# Shaping a minibinder against a YdhG-like protein

How does a small helical protein hold a surface that is partly greasy and partly charged? This site posed that problem, with tryptophans and short side chains lying among loops rich in lysine and arginine. Nonpolar groups had to be covered without stranding polar ones.

The target was a YdhG-like domain-containing protein from Lactobacillaceae, and the binder had 64 residues. Every structure and every change in binding described here came from computation, not experiment.

Target sequence: MAKFETLAAFLDSIPGPTNRQKLTDLIAWIPTQFPQLELRIAWNQPMFTDHGTFIIGFSAAKNHIAVAVEDFTLEHFRETISAAGYASTKRLFQMRWDQEWSQSLLKQLIAFNITDKQGVDAFWRKA

Starting binder: QPTREEVDRELEEILSKLTPEQRRQFLAQFEERLKQFGPMGPEDLFFIMYFVLANLGLDVLPFQ

Computed backbone of the complex, before any changes:
């Protein structure tokens, strides 16, 4: 697997220009809503941090965008995620390429993590 | 915080649900990330497991 050290390299790896554009648009939209977040490539995946702590991360799968928000937040929002029409796994939720990604849901998840993690200086929450 | 034992158990459960070809693909990507990014704690390993499953289209609900 190629190492992706830049956002452009990650996006270029996505097959299909429609899917590539959808994830490109999503990643560009987040800073317009939350300009304090820093985009980083960690573990070959794009993710946003706030003061060095993880807020939200993305992967492109064949049939969906996989989204990580940490277990605590995923559990807190499972019913909201389901009501928005997205399936979830143990640690991720999935936005299929044929679905619209929900600005309202993403704003809620990101805002929740920003607020809840204000005092967290490690990359991940401590249990 | 997950323990290393929980990580090992989760990895075994994931592998048990994959075909031999899927296991090869999963392990190749998982090991590649381990080599690229150095030592990691249990939470990092869970993150990587599930993002590798997602990359391969294998992230299914039976792991809840």
């Amino acid at each position: 697997m190629a190492k992706f050290e830049t956002l452009a390299a990650f996006l270029d790896s996505i097959p299909g220009p429609t899917n590539r554009q959808k994830l490109t648009d999503l990643i560009a939209w987040i800073p317009t809503q939350f300009p304090q977040l820093e985009l980083r490539i960690a573990w070959n995946q794009p993710m946003f941090t706030d003061h060095g702590t993880f807020i939200i991360g993305f992967s492109a799968a064949k049939n969906h965008i996989a989204v990580a928000v940490e277990d605590f937040t995923l559990e807190h929002f499972r019913e909201t995620i389901s009501a928005a029409g997205y399936a979830s796994t143990k640690r991720l939720f999935q936005m299929r390429w044929d679905q619209e990604w929900s600005q309202s849901l993403l704003k809620q998840l990101i805002a929740f993590n920003i607020t809840d993690k204000q005092g967290v200086d490690a990359f991940w929450r401590k249990a | 915080q997950p323990t290393r034992e929980e990580v090992d158990r989760e990895l075994e459960e994931i592998l048990s649900k994959l075909t031999p070809e899927q296991r090869r693909q999963f392990l190749a990507q998982f090991e590649e990330r381990l080599k690229q990014f150095g030592p990691m704690g249990p939470e990092d390993l869970f993150f990587i497991m599930y993002f590798v499953l997602a990359n391969l289209g294998l992230d299914v609900l039976p792991f809840q």

In each trial, a script made swaps in the template, the best binder so far.

## E to M at position 10, R to V at position 33

With these swaps, the complex was predicted to form less readily. E10, in the binder's first helix, had made a salt bridge with target K90, and R33, in the second, a hydrogen bond to the backbone of target W43. Neither nonpolar replacement could supply such a bond, though the variant could not be placed reliably.

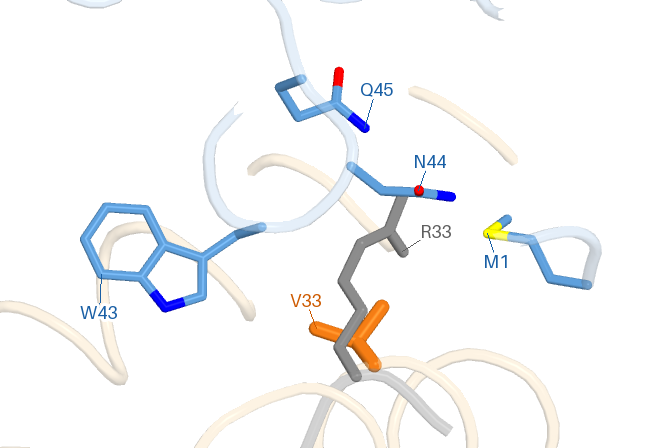
R to V at position 33, overlaid on the earlier pose near target M1 and W43, with the old side chain gray, the new orange and target residues blue. Here and below, any dashes link polar atoms that lie close in one sampled model; the text counts only contacts that most of the models share.

## R to Y at position 33, F to R at 37, D to T at 44, D to P at 59

These swaps weakened predicted binding, and the pose became uncertain. Binder F37 had rested against target K3, W43 and N44, while D44 hydrogen-bonded to target W124, and D59 to target H64 and Q94. With R33 also gone, blame could not be assigned.

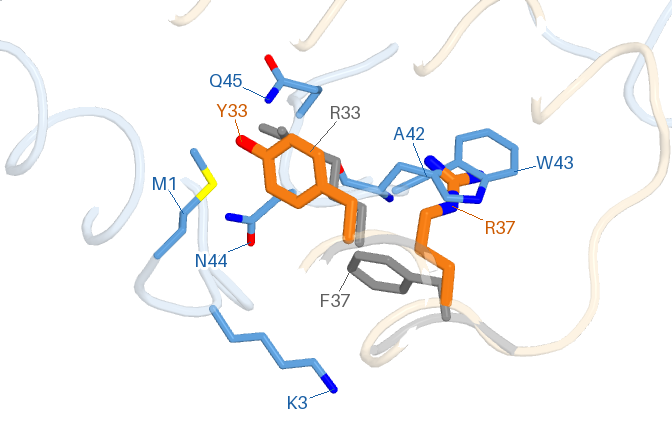
F to R at position 37 and R to Y at 33, overlaid on the earlier pose near target K3 and W43.

## E to F at position 43, Y to I at position 50

This form performed worse than the template in the prediction. In the binder's third helix, E43 had touched target W124, and Y50 had lain against target R91 and L92. Isoleucine perhaps lacked the ring's reach, but no dependable pose emerged to show it.

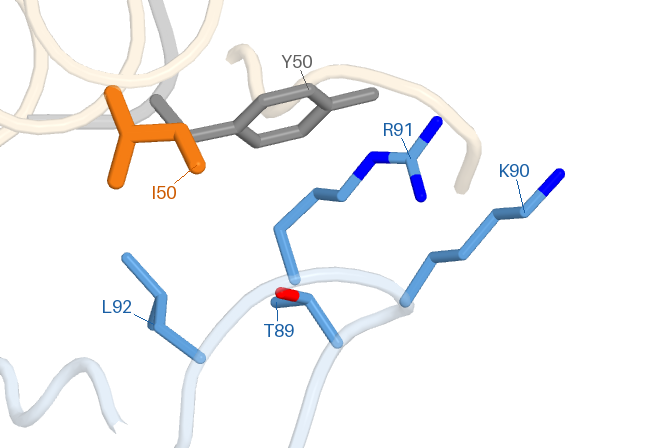
Y to I at position 50, beside target R91 and L92.

## Q to N at position 1, R to N at 33, M to A at 40, F to L at 51

Once so altered, the binder was expected to form its complex less readily. Binder Q1 had only grazed the target, but R33 had touched target M1, M40 target W43, and F51 a patch including target Q45, S59 and L92. All four side chains shrank, and the unsettled pose left the cause open.

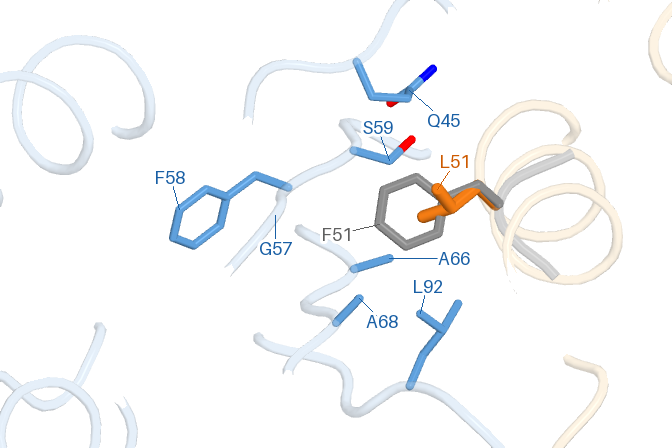
F to L at position 51, overlaid on the earlier pose near target Q45, S59 and L92.

## Q to M at position 36, E to Q at 43, G to D at 57, F to Y at 63

These swaps improved predicted binding and entered the template. Binder M36 added target M1 to the existing contact with target K3. Q43 stayed against target W124 but shed a negative charge near target D71, plausibly easing repulsion. In the binder's tail, D57 hydrogen-bonded to target N63, while Y63, unlike the loosely placed phenylalanine, bonded to target E75 and lay against target R78, T89 and K90. Any of these could have helped.

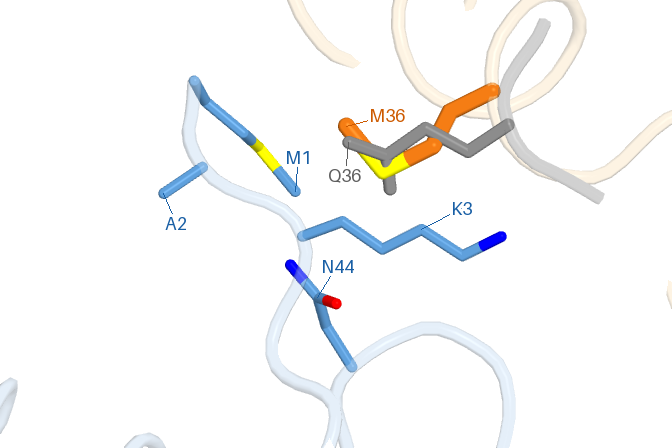
Q to M at position 36, beside target M1 and K3.

## E to D at position 10, E to Y at 32, D to Y at 57

In the model, this form performed far worse than the template and found no trustworthy pose. Binder E10 had paired with target K90 and R91, E32 had bonded to the backbone of target M1, and D57 to target N63. Shortening one acid and replacing two with rings may have disrupted these links.

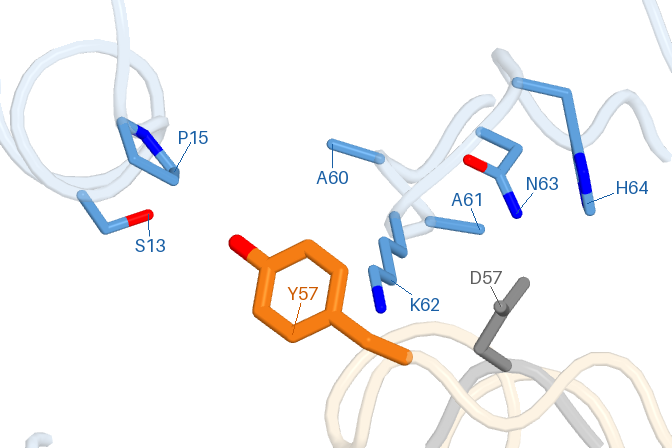
D to Y at position 57, near target K62 and N63.

## F to M at position 47, F to L at 51, A to V at 54

With these third-helix swaps, the complex was predicted to form more readily, and all three were kept. Binder M47 traded target F54 and A68 for target W43 and M47, retaining W124. Binder L51 kept only target Q45 from the ring's broad patch, while V54 settled against target A61 and A66, which alanine had merely brushed. Two smaller side chains and one larger perhaps seated the helix better.

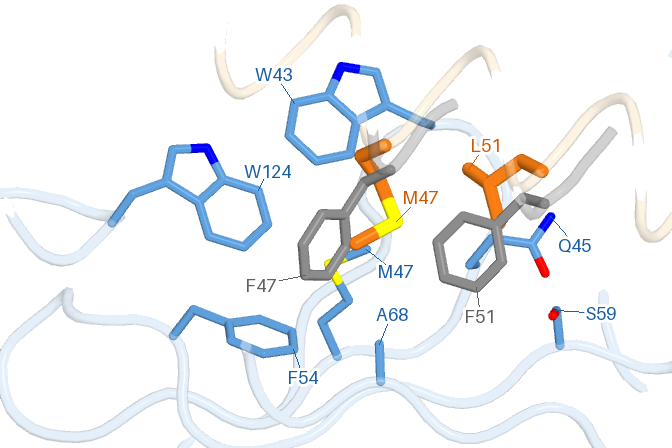
F to M at position 47 and F to L at 51, near target W43, Q45 and W124.

## Q to G at position 1, M to K at position 40

This pair improved predicted binding and was carried forward. Binder G1 largely gave up contact with target K126, and K40, in a loop, lost methionine's faint touch on target W43. The contacts did not explain the gain.

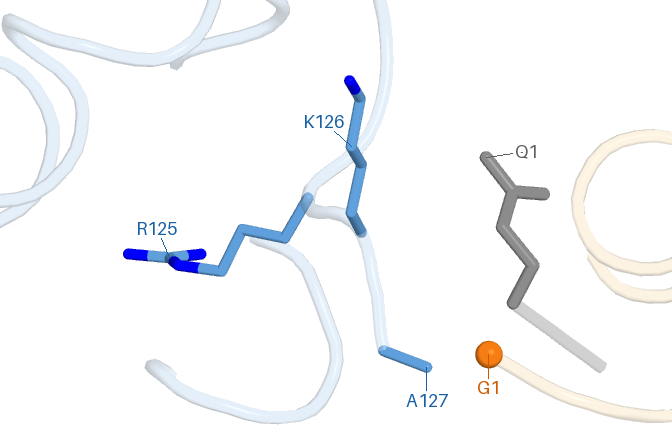
Q to G at position 1, beside target K126 and A127.

## G to D at position 41, D to S at position 44

This form was computed to perform worse than the template. Binder S44 preserved both the packing on target W43 and the hydrogen bond to target W124, which D41 only skimmed. The cost may have lain in serine's weaker bond or the loop's lost glycine flexibility.

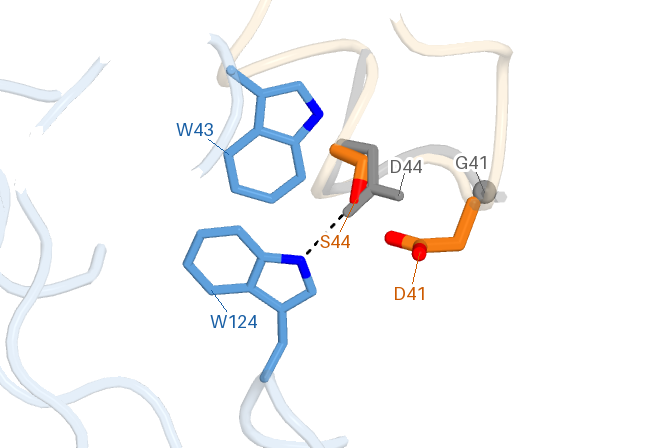
G to D at position 41 and D to S at 44, near target W43 and W124.

## D to S at position 44, L to F at position 51

After these swaps, the complex was expected to form far less readily. Binder S44 again kept its contacts. F51 added target M47 and S59, but the binder's own M47 left target W43, suggesting that the ring displaced its neighbor.

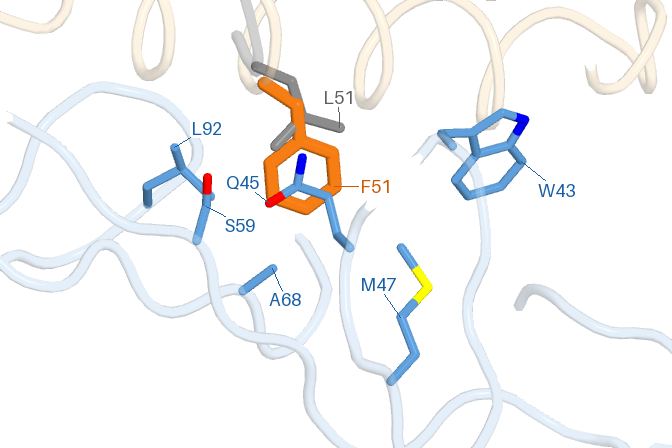
L to F at position 51, beside target Q45, M47 and S59.

## R to A at position 33, F to M at 37, D to P at 44, V to I at 54

These swaps greatly weakened predicted binding and left the pose unresolved. Binder R33 and F37 had covered target M1, and V54 had fitted against target A61 and A66. Proline could not reproduce binder D44's side-chain bond to target W124, one of several possible costs.

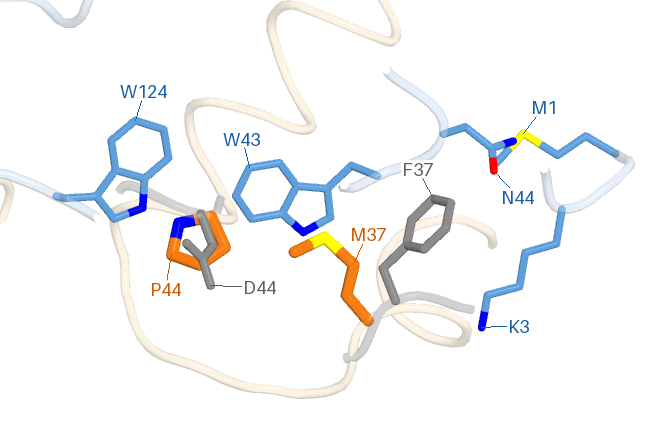
F to M at position 37 and D to P at 44, overlaid on the earlier pose near target W43 and W124.

## D to A at position 44, M to E at 47, L to E at 61

Against the target, this form was predicted to perform far worse than the template. Binder A44 lost the bond to target W124. E47 abandoned target W43, M47 and A68 and brought negative charge near target D71, probably a poor exchange for nonpolar packing. In the tail, E61 made only glancing contact.

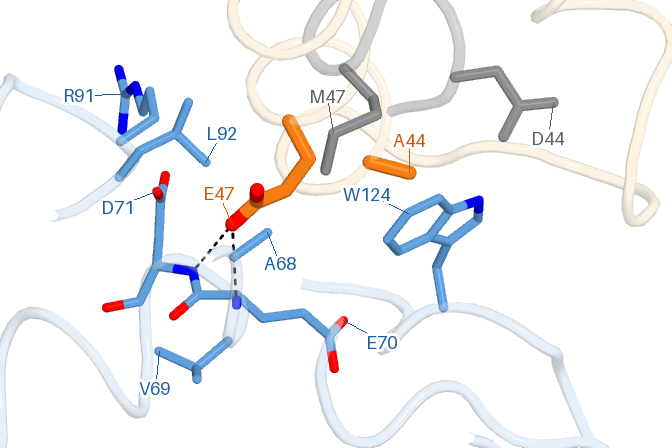
M to E at position 47 and D to A at 44, near target D71 and W124.

## E to R at position 32, M to F at 36, M to Y at 47

So modified, the binder was expected to form its complex much less readily. Binder R32 lost the backbone bond to target M1. F36 and Y47 kept most of the methionines' partners, although binder F37 slipped off target K3. The rigid rings may have fitted less comfortably.

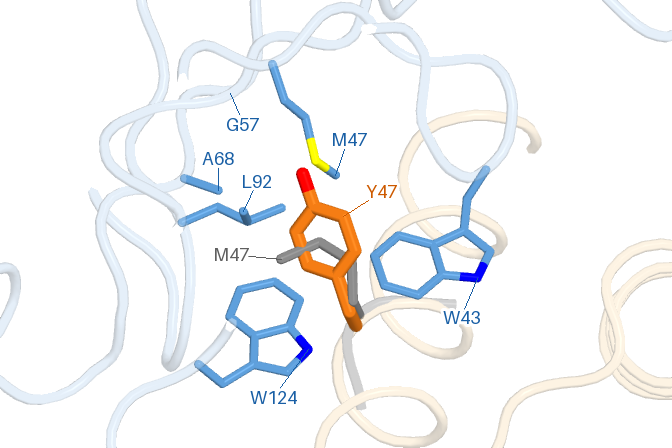
M to Y at position 47, beside target W43, M47 and W124.

## M to Q at position 36, Y to L at position 63

This pair sharply weakened predicted binding. Binder Q36 let go of target M1 and K3, and E32 lost target M1 too. Binder L63 kept target K90 but not R78 or T89. Thinner packing in both places probably contributed.

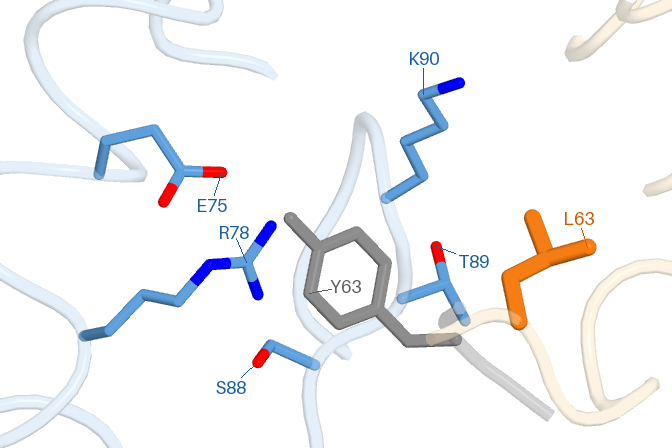
Y to L at position 63, near target R78, T89 and K90.

## M to L at position 49, L to F at position 51

This form performed worse than the template in the model. Binder position 49 stayed clear of the target, while F51 again added target M47 and S59. The ring was the likelier cause, despite its wider contact, although L49 could have altered the binder's own packing.

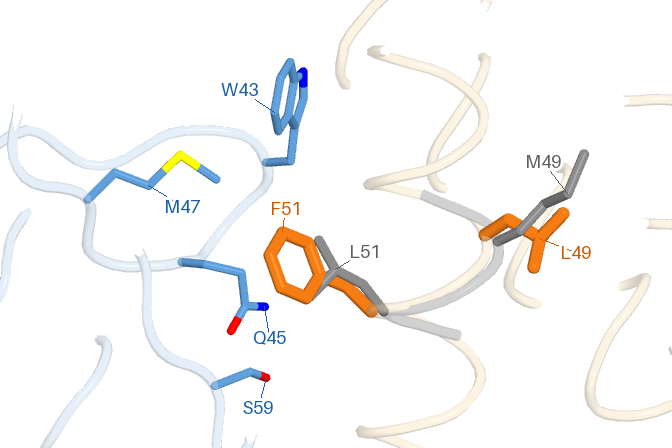
L to F at position 51 and M to L at 49, near target Q45 and S59.

## D to E at position 44, V to A at 54, D to L at 57

With these swaps, the complex was predicted to form far less readily, and no convincing pose appeared. Glutamate lengthened the binder's link to target W124, alanine trimmed the side chain facing target A61 and A66, and leucine removed an acid beside target K62. Each was a plausible cost.

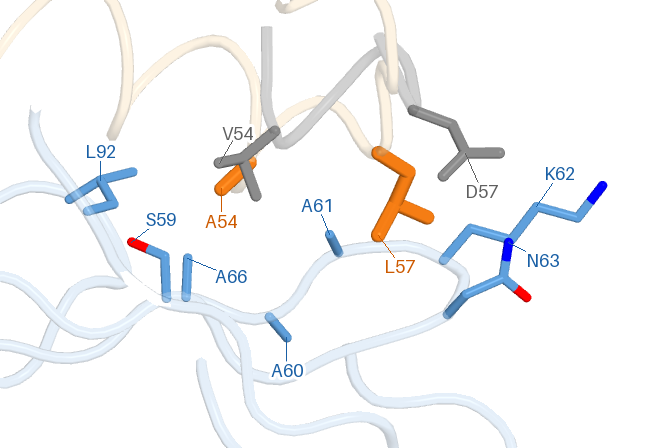
V to A at position 54 and D to L at 57, near target A61, K62 and A66.

## E to D at position 21, F to I at position 46

These swaps improved predicted binding and joined the template. Binder position 21 remained outside the interface, and I46 lay against target R91 as phenylalanine had. Elsewhere, binder E13 gained a salt bridge to target K90, L51 reached target W43, and D59 switched its hydrogen bond from target H64 to T89. The benefit may therefore have come indirectly, through a shift in fit.

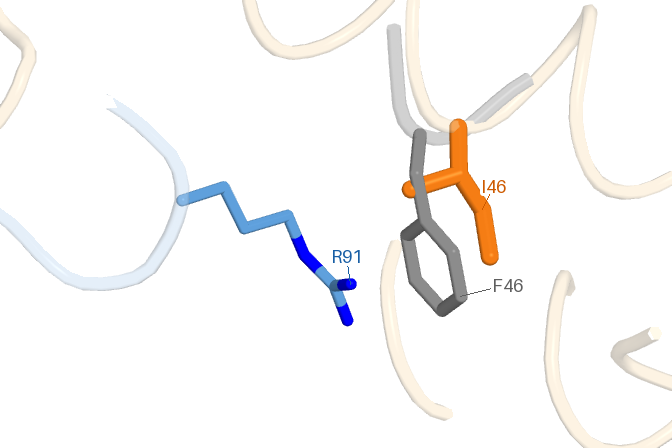
F to I at position 46, beside target R91.

## F to Y at position 37, L to F at position 51

By prediction, this form performed worse than the template. Binder Y37 hydrogen-bonded to target N44 but surrendered target M1 and K3. F51 spread farther, and binder M47 again left target W43. The new bonds apparently failed to repay the disturbed packing.

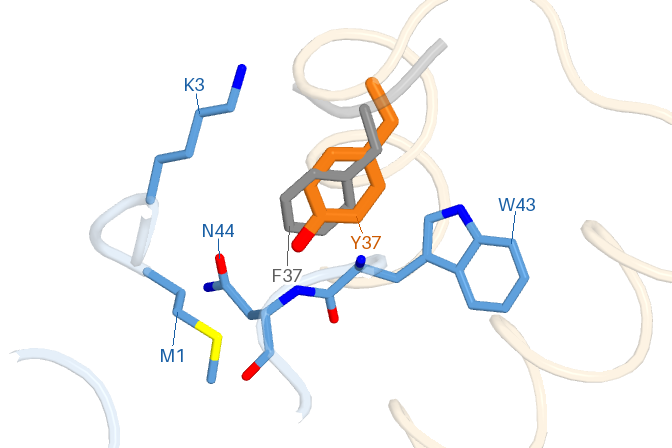
F to Y at position 37, near target W43 and N44.

## M to D at position 36, I to L at position 48

Given these swaps, the complex was expected to form far less readily. Short, charged binder D36 barely reached target K3, where methionine had covered target M1, A2 and K3. Binder L48 drew back from target W43. Both changes seemed to loosen nonpolar packing.

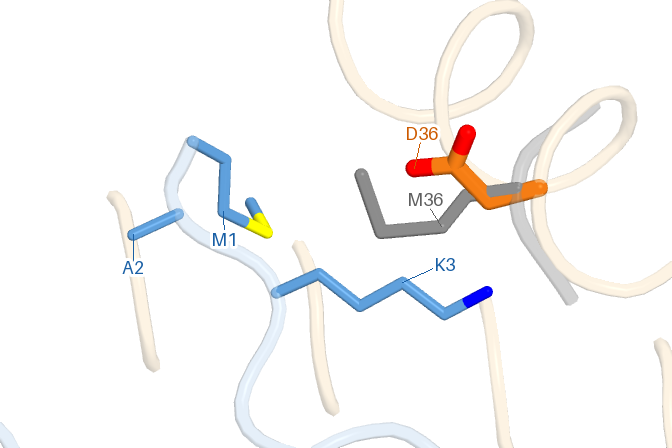
M to D at position 36, near target M1, A2 and K3.

## What this target wanted

The best design was the template left by the swaps at positions 21 and 46. Its modelled interface was confident, and its predicted binding far better than the starting binder's.

Final binder: GPTREEVDRELEEILSKLTPDQRRQFLAQFEERLKMFGPKGPQDLIMIMYLVLVNLDLDVLPYQ

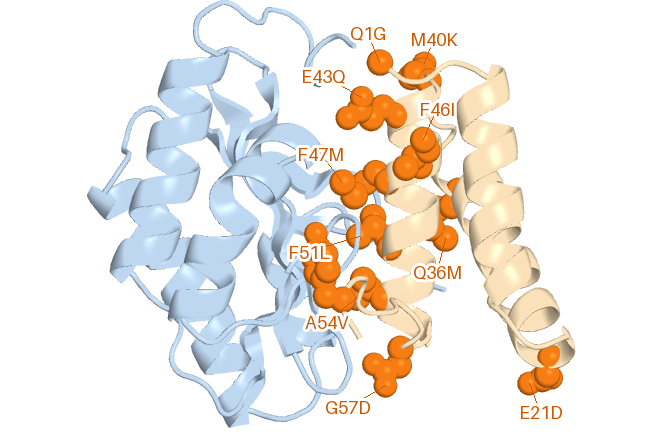
The final complex, target pale blue and binder pale orange, with side chains changed from the start as orange spheres.

The predictions favored a nonpolar center, with binder F37, M47, I48 and L51 around target W43, binder M36 over the target's first residues, and binder V54 against target A61 and A66. Binder I46 and Y50 lay along target R91, and binder Y63 against target R78.

Polar links completed the favored interface: binder D44 to target W124, binder E32 to the backbone of target M1, binder D59 to target T89, and the acids at binder positions 10 and 13 to the target's K90 and R91 loop. Neutral Q suited binder position 43.

Because swaps always came in groups, single-position lessons remained inferences. The predictions argued against acids near target D71, polar side chains at binder position 36, replacing binder D44, and returning a ring to binder position 51 once its neighbors had changed. They favored side chains that fitted together over those that simply touched more of the target.